Student: A loop phenylalanine stands out at this site on a four-helix bundle protein from Bacteroidota. The target sequence is: MKLEELNIYKSADEISDTIWSIVETWDYYKKDTLGKQLVRAADSISANIAEGYGRFFFKENRNFCSYSRGSLLETKNWLGKAFRRKMISNETYNSLIADLDSLHKSLNGYIKYIKQQASDKKPSKPIS

The starting minibinder is: MDRSKLSKKELERLELKEEYDWQMKKIEKFFKDNNPLSDPDYRDFFEFMTAAIYYQFVEEWKKI

Backbone model:
């Protein structure tokens, strides 16, 4: 399957597009402060998933998976501030948090696997 | 397999295929050990991992 067809990527990408659309309606002060941080954090979730899709298994740095979870938690942080500052509705906030929580469950499986690989050694002969 | 009888290119391809098979067996074992197959979030994880392993295998194969 191509990256764009995978539900973990599609979910992250759709969340970031929704957040972009929300921030786009804000006045300049909100965009230039909280909006910048929120959009960057949200876009980073899918970007780090894409990087993992392209790089992880054969030669590359394995830290991008933790970056995706970090970006997800940062997005929740900025959404929480936006909600408490009355910049998004209760319905919008709860819907985005539910989507982020579902995505977080998918990422947890990924992160657990990566942590196990950090402690594992490749056998000298492949398992047939 | 007797590696001493392979050309350099053949050996590189064999080693890459063995790495692919090892990565696939690792993710399959992890999924079996940790997965309720009924959990859709875990299915999304497995689908992503198997697709990424294959994509990266193909990209490395092209370099040989």
């Amino acid at each position: 399957m191509k990256l764009e067809e995978l539900n973990i990527y599609k979910s992250a990408d759709e969340i970031s597009d929704t957040i972009w659309s929300i921030v786009e309606t804000w006045d300049y002060y909100k965009k230039d402060t909280l909006g910048k941080q929120l959009v960057r954090a949200a876009d980073s979730i899918s970007a780090n998933i894409a990087e993992g899709y392209g790089r992880f298994f054969f030669k590359e740095n394995r830290n991008f998976c933790s970056y995706s979870r970090g970006s997800l938690l940062e997005t929740k942080n900025w959404l929480g501030k936006a909600f408490r500052r009355k910049m998004i509705s209760n319905e919008t906030y709860n819907s985005l948090i539910a989507d982020l929580d579902s995505l977080h469950k998918s990422l947890n499986g990924y992160i657990k696997y990566i942590k196990q690989q950090a402690s594992d050694k490749k056998p000298s002969k492949p398992i047939s | 397999m007797d590696r001493s009888k392979l050309s350099k290119k053949e050996l590189e391809r064999l080693e890459l295929k063995e790495e692919y098979d090892w990565q696939m067996k690792k993710i399959e074992k992890f999924f079996k050990d940790n997965n309720p197959l009924s959990d859709p979030d875990y299915r999304d994880f497995f689908e992503f991992m198997t697709a990424a392993i294959y994509y990266q295998f193909v990209e490395e194969w092209k370099k040989i």

How do they meet?

Tutor: That is target Phe58, which both binder helices surround. The binder's second helix also lies across target Leu6, Tyr53, Phe57 and Tyr110, while its first reaches Lys112 and Tyr113. Every structure and binding outcome here is a computed prediction, not a measurement.

Student: Taking that binder as the current lead, what does Lys25Leu do?

Tutor: It is predicted to be harmless, but brings no gain and is not kept. Neither side chain at this first-helix position makes a lasting contact with the target.

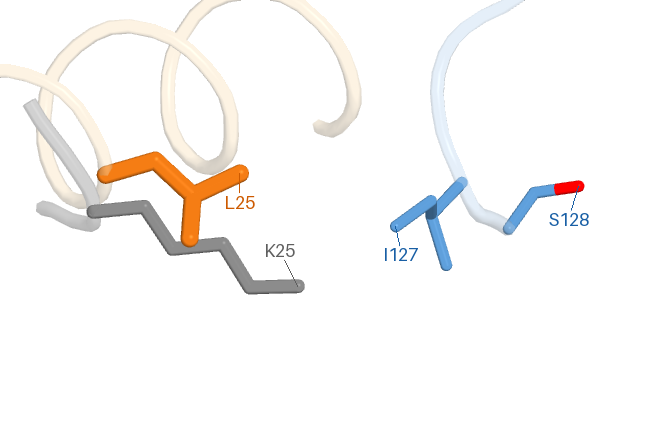
Lys25Leu is shown with the old side chain gray, the new one orange, and target Ile127 and Ser128 blue. The close-ups each come from a single predicted structure, whose polar contacts are dashed; a bond that most other predictions lack is treated as absent in the text.

Student: And Phe45Leu, in the second helix?

Tutor: This mutant is far more likely to bind, by the model, and becomes the current lead. Phenylalanine lies against target Gly109, Tyr110 and Tyr113; leucine gives up Tyr113 but adds Ile8 and Ser106. Binder Asp39 also gains a salt bridge to target Lys105. The smaller hydrophobic side chain probably seats better between the target's helices.

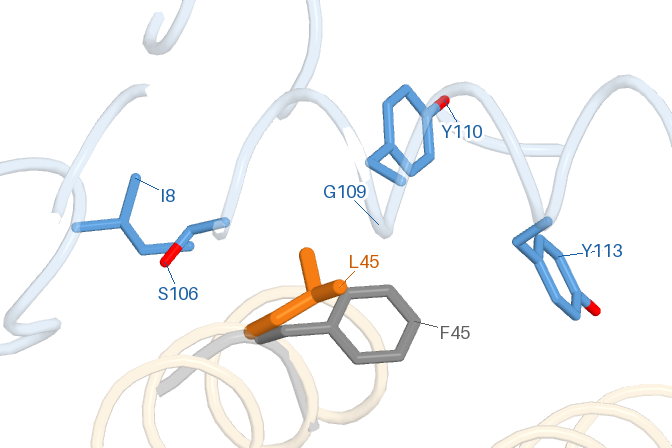
Phe45Leu is shown with target Ile8, Ser106, Gly109, Tyr110 and Tyr113.

Student: What about Gln56Asn, farther along that helix?

Tutor: Predicted binding hardly changes, so glutamine stays. It hydrogen-bonds to the backbone of target Tyr53, Phe56 and Phe57. The shorter asparagine packs against less of the loop but bonds to the backbone of Tyr53, Arg55 and Phe56, which may be why either amide serves.

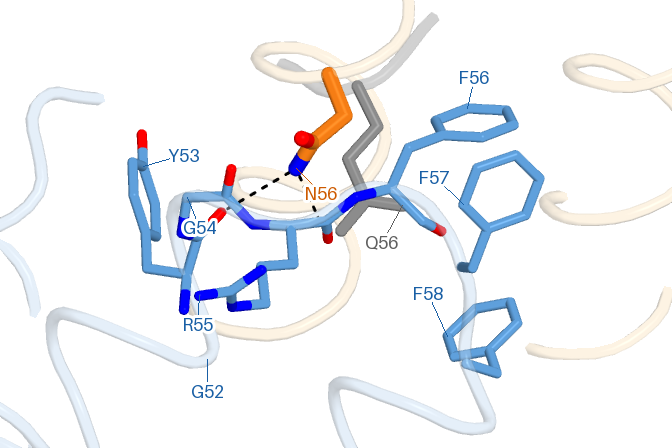
Gln56Asn appears beside target Gly52 through Phe58.

Student: How does Glu19Asp/Phe48Tyr fare?

Tutor: By the model, it is far less likely to bind. In the current lead, first-helix Glu19 touches target Phe58, and second-helix Phe48 nestles against target Ile8, Ile49 and Tyr53. The mutant cannot be placed reliably. A hydroxyl may be costly in that greasy patch, but the two mutations cannot be judged separately.

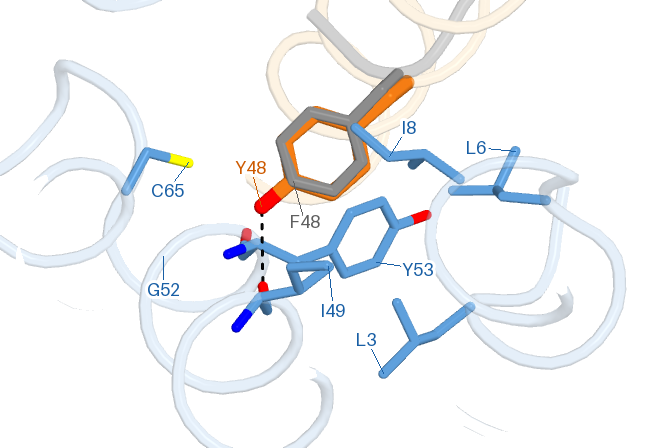
Phe48Tyr is shown among target Leu6, Ile8, Ile49 and Tyr53.

Student: And Glu15Gly/Ile53Phe?

Tutor: That pair is predicted to be very harmful, leaving no trustworthy bound arrangement. Binder Glu15 has no stable target contact, while Ile53 rests on target Phe57 and Phe58. Glycine could loosen the first helix, or phenylalanine could crowd the target loop.

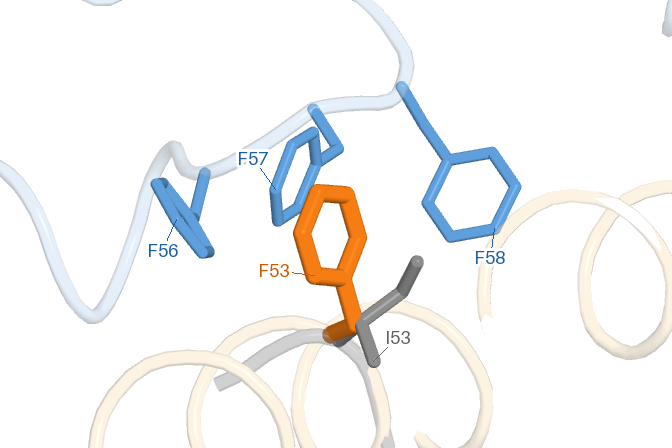
Ile53Phe is laid onto the current lead's pose beside target Phe56, Phe57 and Phe58.

Student: What happens with Phe30Leu/Leu45Pro?

Tutor: Binding becomes much less likely, by the model, and the mutant's placement is uncertain. Binder Phe30 normally lies against target Lys112 and Tyr113, and Leu45 fills the space by target Ile8 and Tyr110. Proline plausibly disrupts the second helix, though losing the aromatic ring may also matter.

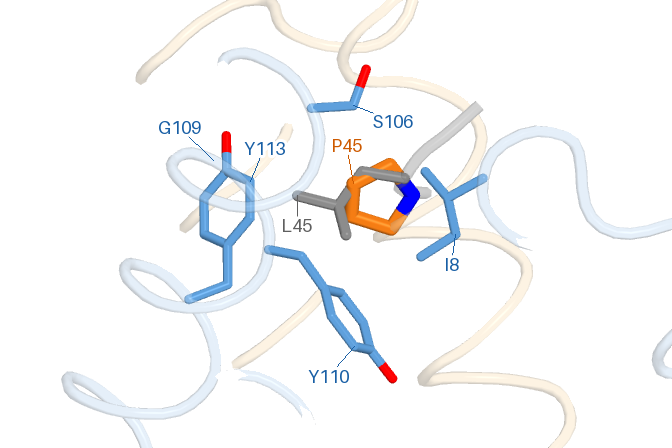
Leu45Pro appears with target Ile8, Ser106, Gly109 and Tyr110.

Student: What about Tyr42Leu, early in the second helix?

Tutor: It is predicted to be very harmful. Tyrosine leans on target Lys105, and leucine yields no dependable pose. A broad ring may suit the lysine's hydrocarbon stem or support the binder's fold; that contact alone hardly explains so large a loss.

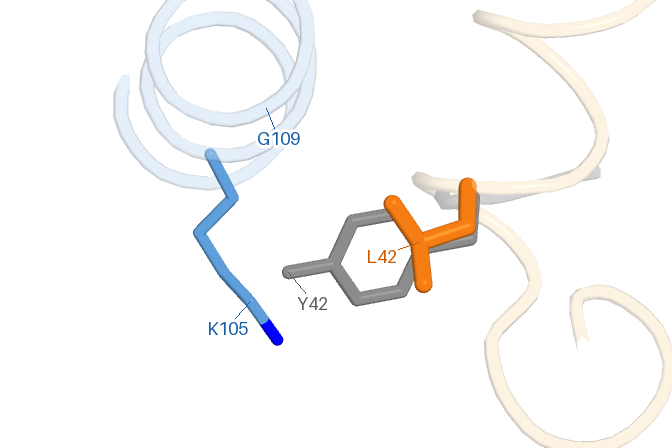
Tyr42Leu is shown with target Lys105 and Gly109.

Student: And Phe30Met, in the first helix?

Tutor: This mutant is far less likely to bind, by the model, and its contacts cannot be read with confidence. Flexible methionine presumably cannot replace a flat ring against target Lys112 and Tyr113. That would also fit the earlier pair containing Phe30Leu.

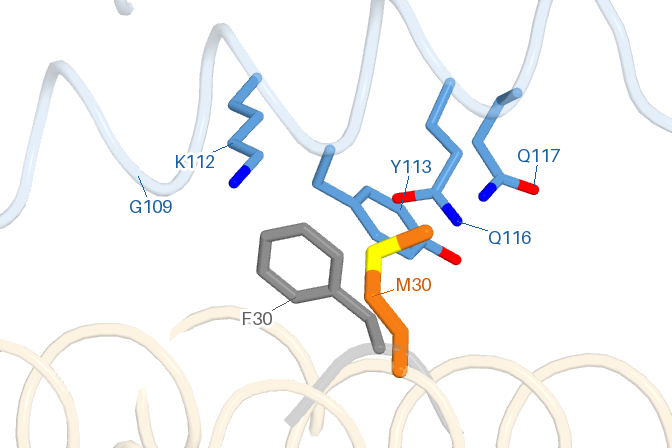
Phe30Met is laid onto the current lead's pose near target Lys112, Tyr113 and Gln116.

Student: How does Leu45Thr/Tyr55Leu compare?

Tutor: The prediction is that it is very harmful. Threonine hydrogen-bonds to the backbone of target Ser106 but loses Ile8. Leucine at binder position 55 keeps target Tyr53 but loses Gly54, and binder Gln56 loses its bond to the Tyr53 backbone. The new hydrogen bond apparently cannot repay these losses, though either mutation could be responsible. Only Phe45Leu is carried forward so far.

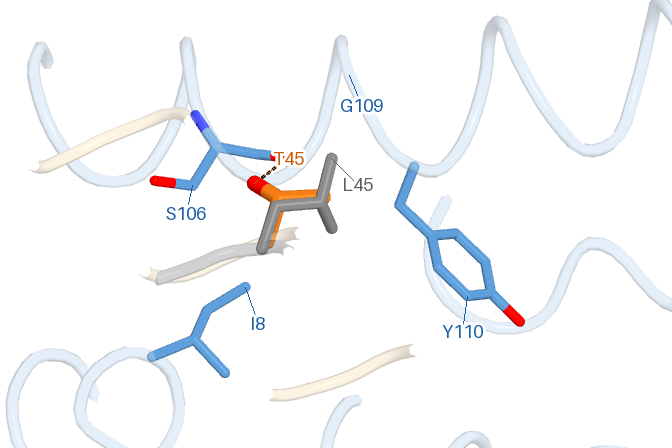
Leu45Thr appears with target Ile8, Ser106, Gly109 and Tyr110.

Student: What does Pro36Met do, in the loop between the helices?

Tutor: It is predicted to be helpful and joins the current lead. Proline has no persistent target contact, and methionine only grazes target Gly109. Elsewhere, binder Glu47 picks up target Met1, and binder Phe48 picks up Leu6. A more flexible loop might let the helices settle, but the direct contact explains little.

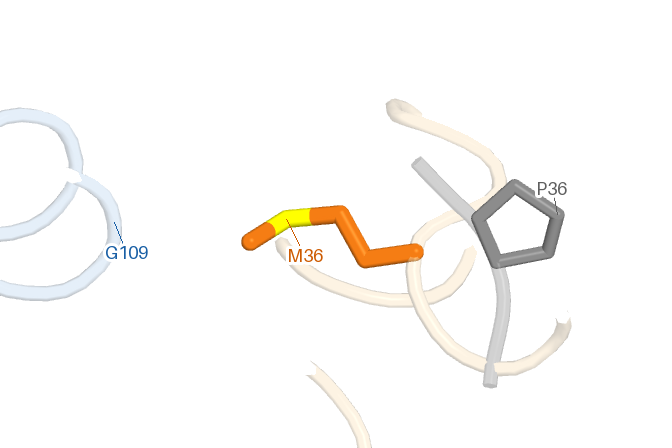
Pro36Met is shown beside target Gly109.

Student: And Glu19Phe?

Tutor: The model finds binding about as likely as before, so it is not kept. Glutamate touches target Phe58, whereas phenylalanine meets target Phe57, seemingly an even trade.

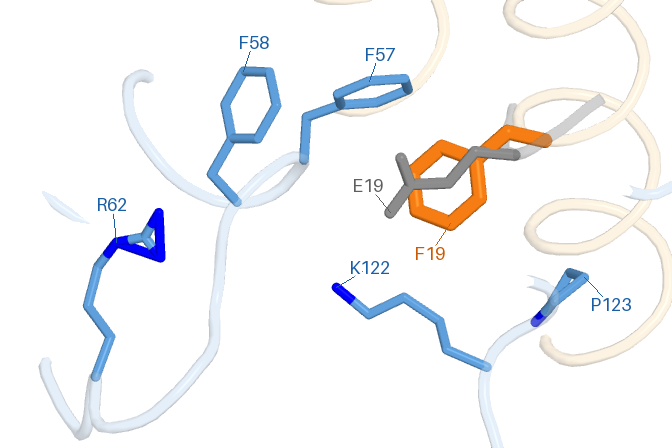
Glu19Phe appears with target Phe57, Phe58 and Arg62.

Student: What about reversing charges with Glu19Lys/Glu47Arg?

Tutor: Together they are predicted to be harmless, and the current lead stands. Lysine keeps the contact with target Phe58, probably through its hydrocarbon stem. On the second helix, Glu47 rests against target Met1 and Leu6, while arginine merely brushes Leu6. Neither negative charge appears essential.

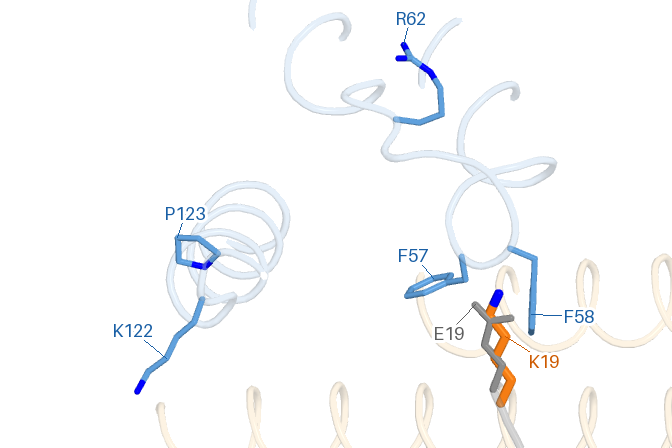
Glu19Lys is shown with target Phe57, Phe58 and Lys122.

Student: And Glu19Phe/Lys26Ile?

Tutor: This mutant is less likely to bind, by the model, and is set aside. Phe19 exchanges target Phe58 for Phe57 and Pro126. First-helix Lys26 lies along target Gln117, but isoleucine only skims Gln117 and Tyr113. Since Glu19Phe alone is neutral, the loss points to Lys26Ile, perhaps through its shorter reach.

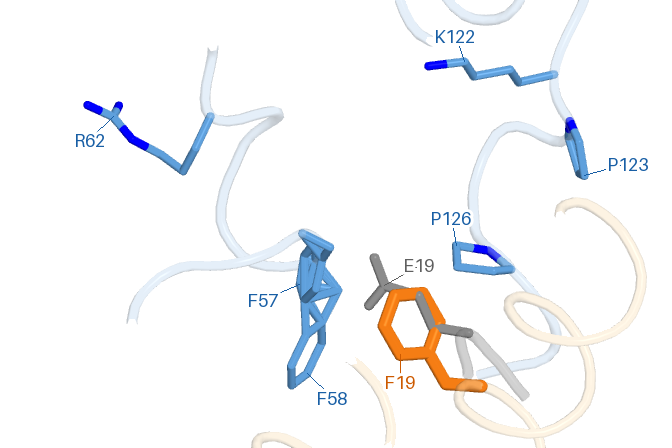
Glu19Phe appears with target Phe57, Phe58 and Pro126.

Student: How about Ala51Ser/Ile53Leu, both in the second helix?

Tutor: The pair is predicted to be helpful, and both enter the current lead. Serine keeps alanine's contact with target Leu6 and adds Met1, hydrogen-bonding to its backbone. Ile53, by now against target Phe56 and Phe57, gives way to a leucine against Phe57 and Phe58. The gain could come from the hydrogen bond, the reshaped packing or both.

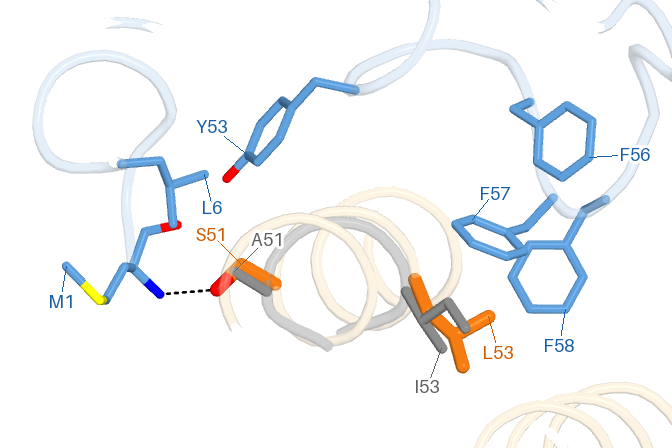
Ala51Ser/Ile53Leu is shown with target Met1, Leu6, Phe56, Phe57 and Phe58.

Student: What does Glu12Lys do?

Tutor: It leaves predicted binding about level and is not adopted. Neither residue, early in the first helix, holds on to the target, so charge there seems unimportant.

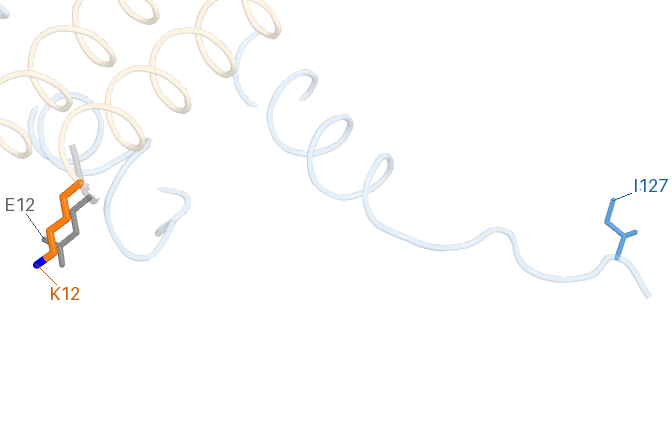
Glu12Lys appears with target Ile127.

Student: And next door, Leu11Met?

Tutor: That mutation is predicted to be harmless, with no benefit, so leucine stays. Both side chains lack a consistent target contact.

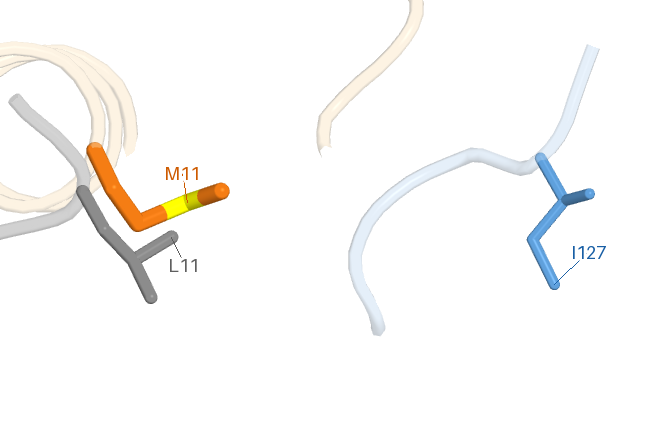
Leu11Met is shown with target Ile127.

Student: What about Glu19Arg?

Tutor: By the model, it is about equally likely to bind, and glutamate stays. Arginine likewise touches target Phe58, although the binder's own Phe57 loses contact with that ring. Again, a long stem seems to matter more than its charge.

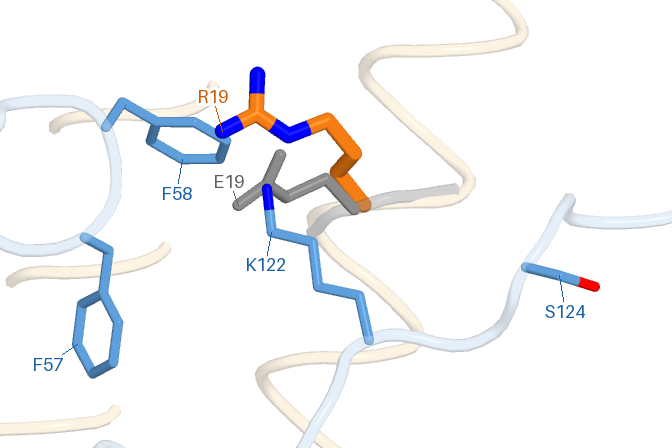
Glu19Arg appears with target Phe57, Phe58, Lys122 and Ser124.

Student: Which design ranks highest overall?

Tutor: The one carrying Pro36Met/Phe45Leu/Ala51Ser/Ile53Leu, which by the model is far more likely to bind than the start. Its sequence is: MDRSKLSKKELERLELKEEYDWQMKKIEKFFKDNNMLSDPDYRDLFEFMTSALYYQFVEEWKKI

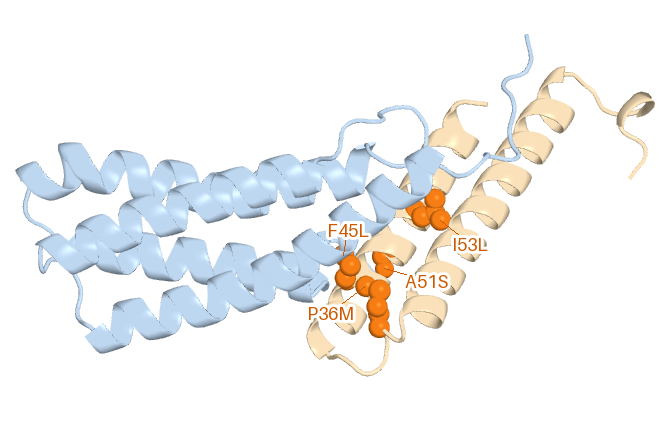
The final complex shows the target in pale blue and the binder in pale orange, with side chains that differ from the start as orange spheres.

Student: So what does this target want from a binder?

Tutor: The predictions favor a closely fitted hydrophobic face on the second helix: leucine at 45 against target Ile8 and Tyr110, phenylalanine at 48 against Ile49 and Tyr53, and leucine at 53 against Phe57 and Phe58. Serine at 51 and tyrosine at 55 complete that face, though the evidence for 48, 51, 53 and 55 comes only from paired mutations.

They also favor aromatic rings at binder positions 30 and 42 beside target lysines, a long lysine at 26 reaching target Gln117, and an amide at 56 bonding to the target's backbone. Methionine is preferred to proline at 36, while 11, 12 and 25 tolerate the changes tried, and 19 accepts several long or large side chains.

The predictions argue against replacing the rings at 30 or 42 with aliphatic side chains, or putting phenylalanine at 45. Less certainly, they warn against proline or threonine at 45, tyrosine at 48, phenylalanine at 53 and glycine within the first helix.